Q: The target is a LytTR family DNA-binding domain-containing protein from an unclassified Roseobacter, possibly just one domain of it.

Target sequence: MPDVVFLRRLPDELGKDLVHVSADGHYLDVATHLGQERILMRFSDALAELDGYEGVRVHRSHWVALDAIVAVEQTGRRVFVILSDGHRVPVSQAHQPALTEHGFQV

Starting minibinder: MRRIGPVTKRAVRRLRRVKRDFLRRGGVDTERLDVLMRELERALERGDVELFVETNRKFRKFYEEFLRARRARRRR

A: All the structures and binding outcomes here are computed predictions, with no measured affinities behind them.

Q: The binder's loop residue Val7 rests against target Val70. What does Val7→Ala do?

A: It is predicted to be tolerated, and the starting sequence remains the working design. Alanine meets target Phe104 instead, perhaps trading one small hydrophobic contact for another.

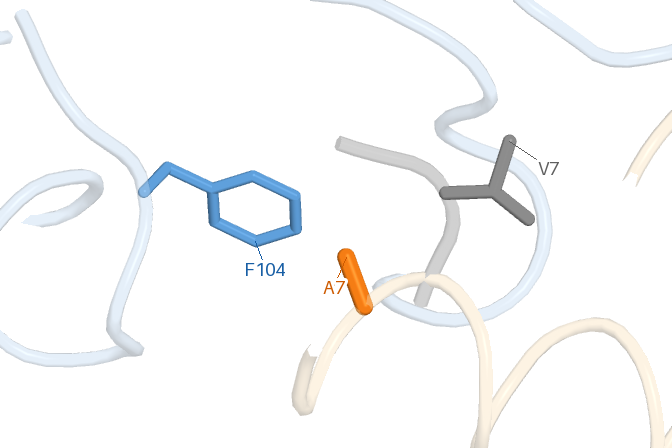
Val7→Ala near target Phe104, with the old binder laid onto the new pose, the old side chain gray, the new one orange and target residues blue. The close-ups each come from a single predicted structure, whose polar contacts are dashed; the description keeps to bonds found in a majority of the models.

Q: Gly5, in the binder's strand, makes a backbone hydrogen bond with target Val72. How about Gly5→Thr?

A: This is predicted to improve binding and enters the working design. The bond persists, and binder Val7 takes over from Thr8 in pairing with target Val70's backbone. Threonine's branched side chain favors strands, so it probably steadies this segment.

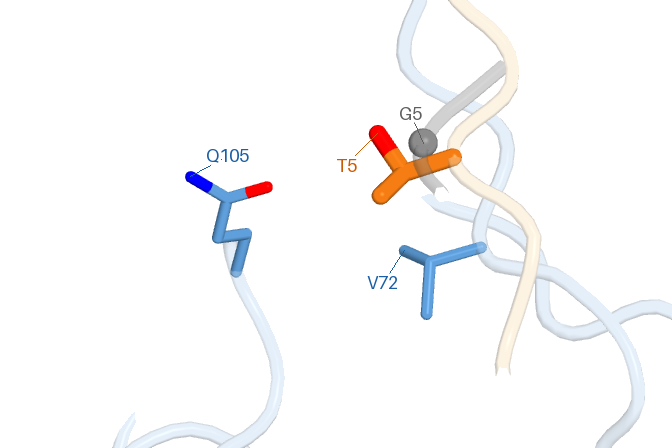
Gly5→Thr with target Val72 and Gln105.

Q: And Asn56→Thr, in the binder's third helix? Asparagine hydrogen-bonds to the backbone of target Ser84.

A: The swap is predicted to be highly advantageous and is carried forward. Threonine gives up that bond and lies against target Asp85, suggesting that packing matters more here. Elsewhere, binder Asp21 gains a hydrogen bond to target His33.

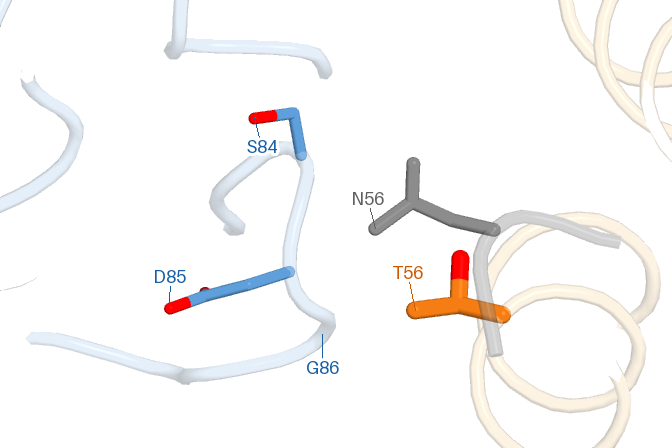
Asn56→Thr with target Ser84, Asp85 and Gly86.

Q: What if that first-helix residue, bonded to target His33, is lengthened by Asp21→Glu?

A: That is predicted to impair binding, so aspartate stays. Glutamate loses the bond and only grazes target Leu34. The charge is unchanged, so the extra length likely misplaces the carboxylate.

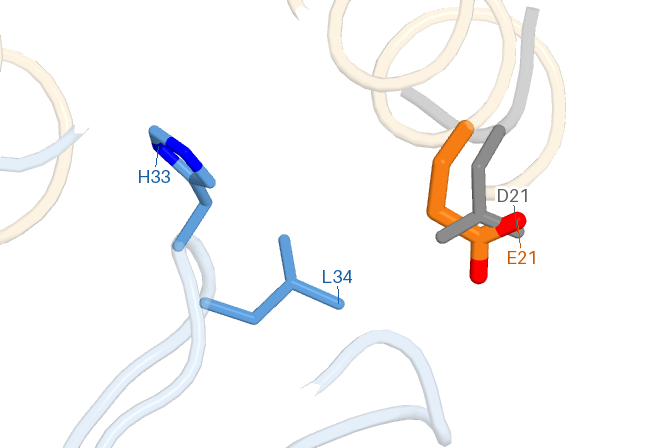
Asp21→Glu with target His33 and Leu34.

Q: Arg2, in the binder's strand, lies along target Glu73 and forms a salt bridge with it. What about Arg2→Phe?

A: It is predicted to be very damaging and is dropped. The ring still touches Glu73 but cannot pair with its charge, which suggests the salt bridge matters.

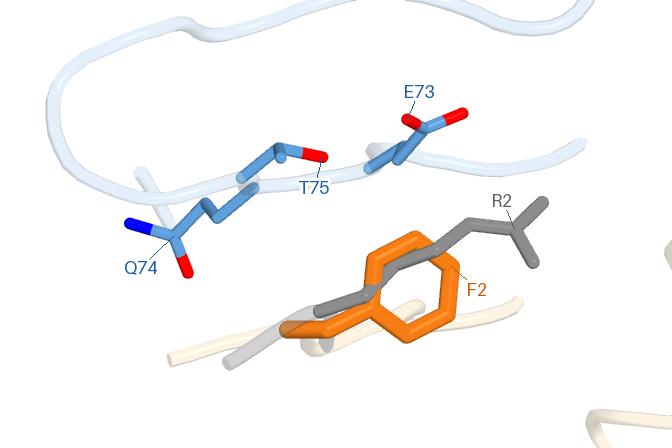
Arg2→Phe with target Glu73, Gln74 and Thr75.

Q: Arg60, in the third helix, hydrogen-bonds to the backbone of target Asp85. How does Arg60→Asn fare?

A: Predicted binding is essentially unchanged, and the working design keeps arginine. Asparagine makes the same bond, so a neutral donor seems sufficient.

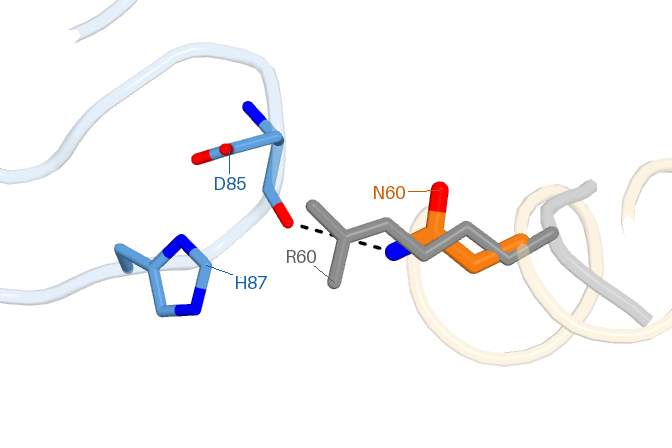
Arg60→Asn with target Asp85 and His87.

Q: In the first helix, Arg17 forms salt bridges with target Asp17 and Asp67. What happens with Arg17→Lys?

A: The swap is predicted to impair binding and is not kept. Lysine holds only target Asp17. Arginine's broad, forked tip is probably better at spanning two carboxylates.

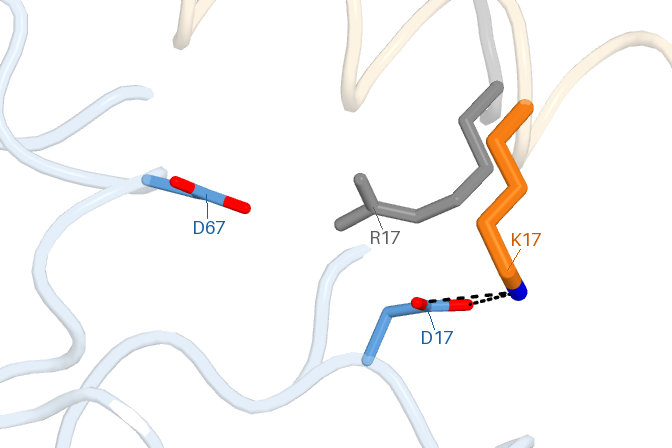
Arg17→Lys with target Asp17 and Asp67.

Q: Further along that helix, Arg25 leans on target Leu34. What about Arg25→Asn?

A: This design is set aside, as it is predicted to impair binding severely. Asparagine finds no lasting partner, and binder Phe22 loses target His33 and Leu34. The short side chain likely lacks the reach, and it is also a poorer helix former.

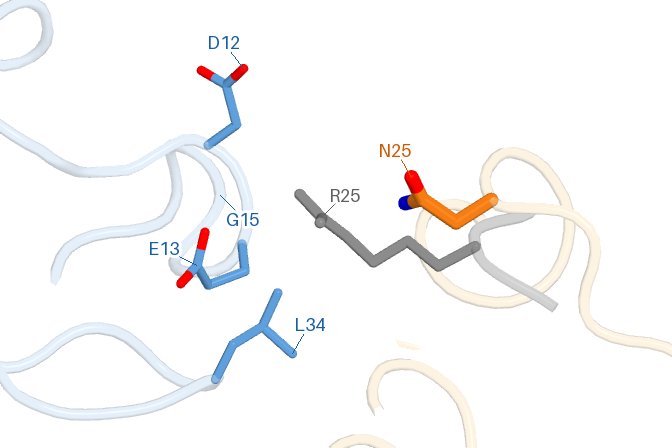
Arg25→Asn with target Asp12, Glu13, Gly15 and Leu34.

Q: Returning to the arginine paired with target Asp17 and Asp67, what does Arg17→Leu do?

A: It is predicted to be highly damaging, so arginine remains. Leucine loses both salt bridges and makes no stable contact. Together with lysine's smaller penalty, this suggests the acidic patch wants positive charge, best supplied by arginine.

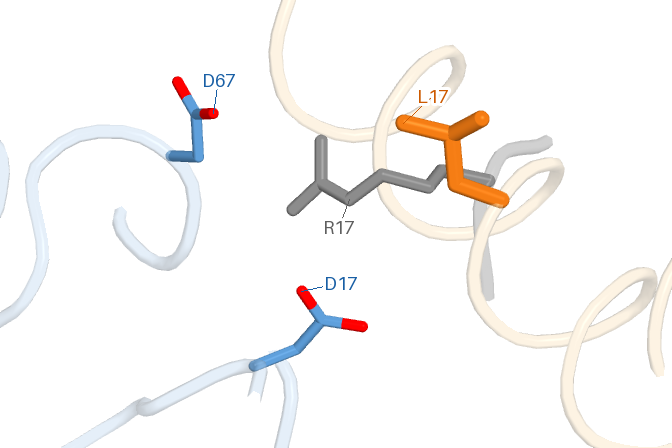
Arg17→Leu with target Asp17 and Asp67.

Q: Phe22, also in the first helix, sits against target His33 and Leu34. And Phe22→Val?

A: The change is predicted to be tolerated, though it is not adopted. Valine merely brushes Leu34, so the ring appears dispensable. Binder Asp21 also loses its bond to target His33, a warning that this bond alone may not explain aspartate's value.

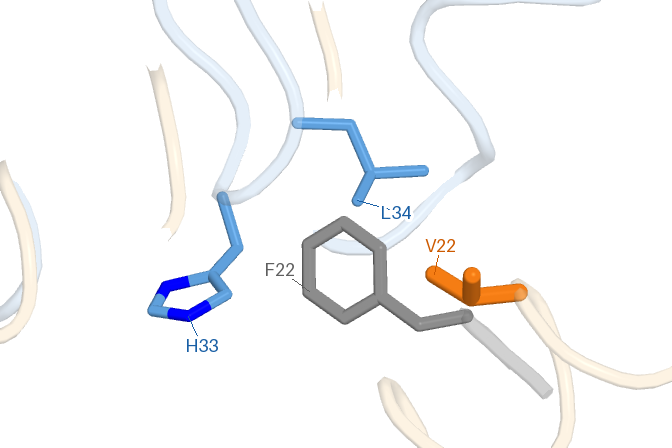
Phe22→Val with target His33 and Leu34.

Q: Pro6, at the end of the binder's strand, only skims target Val70 and Ala71. What comes of Pro6→Val?

A: It is predicted to impair binding sharply, and proline is retained. Valine skims the same residues, so local contacts don't explain the drop. Proline's rigid backbone may help position the first helix, which loses several contacts.

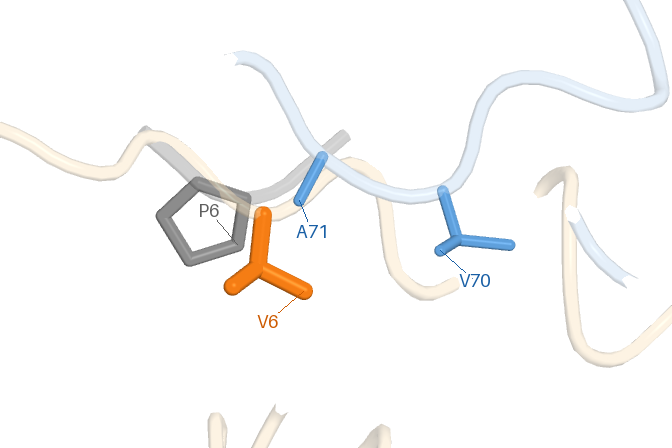
Pro6→Val with target Val70 and Ala71.

Q: Binder Asp21 hydrogen-bonds to target His33 in the working design. What about the similarly sized Asp21→Asn?

A: This is predicted to be very damaging and is discarded. Asparagine bonds to target Asp17 instead. Since glutamate also falls short, both aspartate's length and its charge may matter.

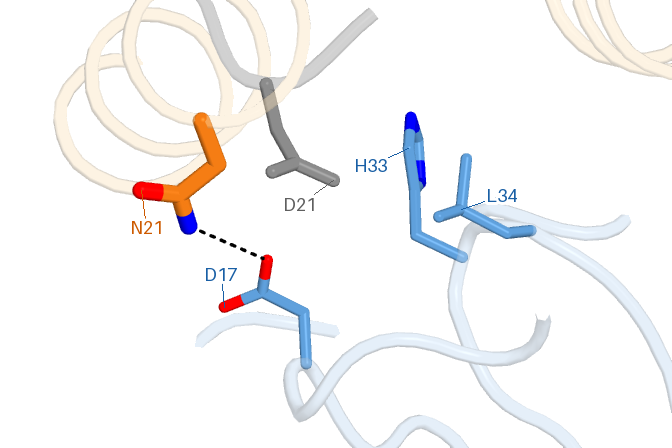
Asp21→Asn with target Asp17, His33 and Leu34.

Q: Binder Thr56 rests on target Asp85. How does Thr56→Phe turn out?

A: It is predicted to improve binding, and this becomes the working design. The ring spreads across target His33, Ser84 and Asp85. The progression from asparagine through threonine to phenylalanine suggests that this spot rewards nonpolar surface.

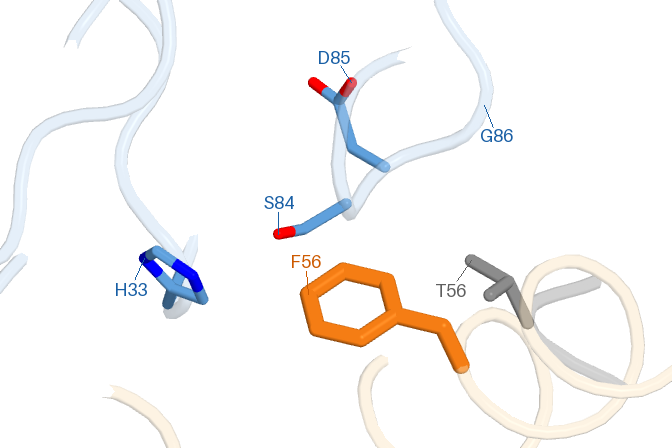
Thr56→Phe with target His33, Ser84, Asp85 and Gly86.

Q: Ile4, in the binder's strand, lies against target Glu73. What about Ile4→Val?

A: The swap is predicted to be damaging, so isoleucine stays. Valine touches the same residue, leaving no clear explanation in the contacts. With one carbon fewer, it may simply cover less surface.

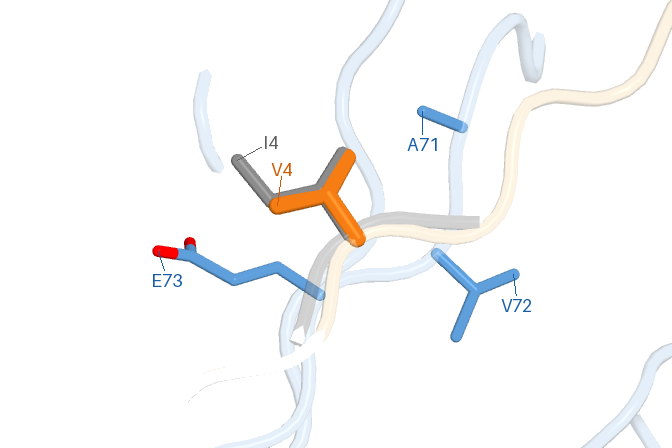
Ile4→Val with target Ala71, Val72 and Glu73.

Q: Phe52, in the third helix, nestles against target Val70 and Ser84. What does Phe52→Ser do?

A: It is predicted to impair binding greatly and is not taken up. Serine has no persistent contact with the target. Removing the ring probably leaves a gap over hydrophobic Val70 and may loosen the binder's own helix packing.

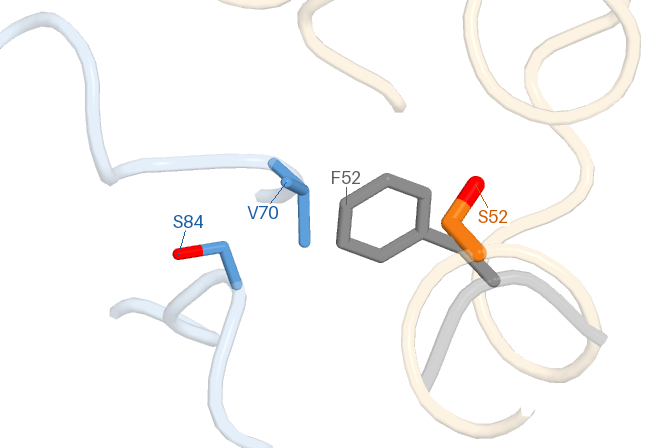
Phe52→Ser with target Val70 and Ser84.

Q: On the same helix, Phe59 contacts target Leu34. How about Phe59→Lys?

A: This is predicted to be strongly damaging, and phenylalanine is kept. Lysine hydrogen-bonds to the backbone of target His33, which apparently cannot repay the loss of hydrophobic contact with Leu34.

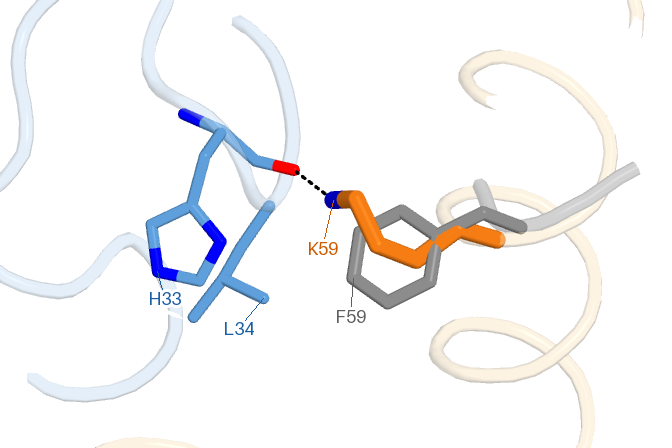
Phe59→Lys with target His33 and Leu34.

Q: Which design comes out best overall?

A: The one carrying Gly5→Thr + Asn56→Phe, with position 56 reached by way of threonine. It is predicted to improve binding greatly over the start, and its modelled interface is a confident one.

Its sequence: MRRITPVTKRAVRRLRRVKRDFLRRGGVDTERLDVLMRELERALERGDVELFVETFRKFRKFYEEFLRARRARRRR

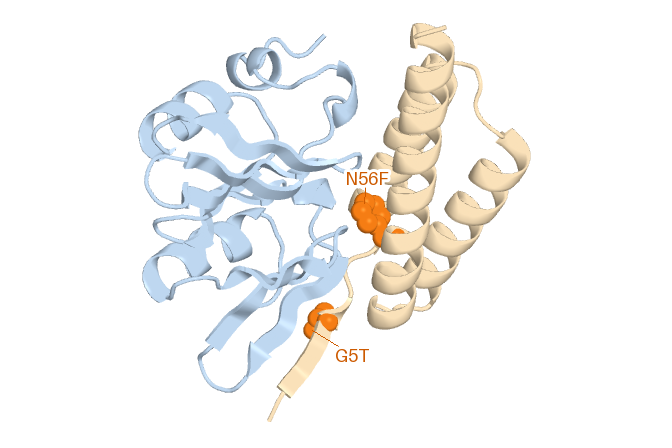
The whole final complex, with the target pale blue, the binder pale orange and the side chains that differ from the start as orange spheres.

Q: What does this target want from a binder?

A: The predictions favor a strand that pairs backbone to backbone with target Val70, Val72 and Gln74. On the binder, that segment does best with Arg2 facing target Glu73, isoleucine at 4, threonine at 5 and proline at 6.

Along the first helix, they favor long, positive side chains. In the final model, binder Arg14 pairs with target Asp17 and Asp67, binder Arg17 with target Asp17, and binder Arg25 with target Asp12. Aspartate is preferred at binder position 21, although the final model shows no bond that explains why.

On the third helix, they favor aromatic rings: Phe52 over target Val70 and Ser84, Phe56 across target His33, Ser84 and Asp85, and Phe59 on target Leu34. Binder positions 7, 22 and 60 each accept the smaller residue tried there.

The predictions argue against removing the charge at binder positions 2, 17 or 25, shortening Ile4, replacing Pro6 or Asp21, and putting polar or charged side chains in place of the third helix's rings.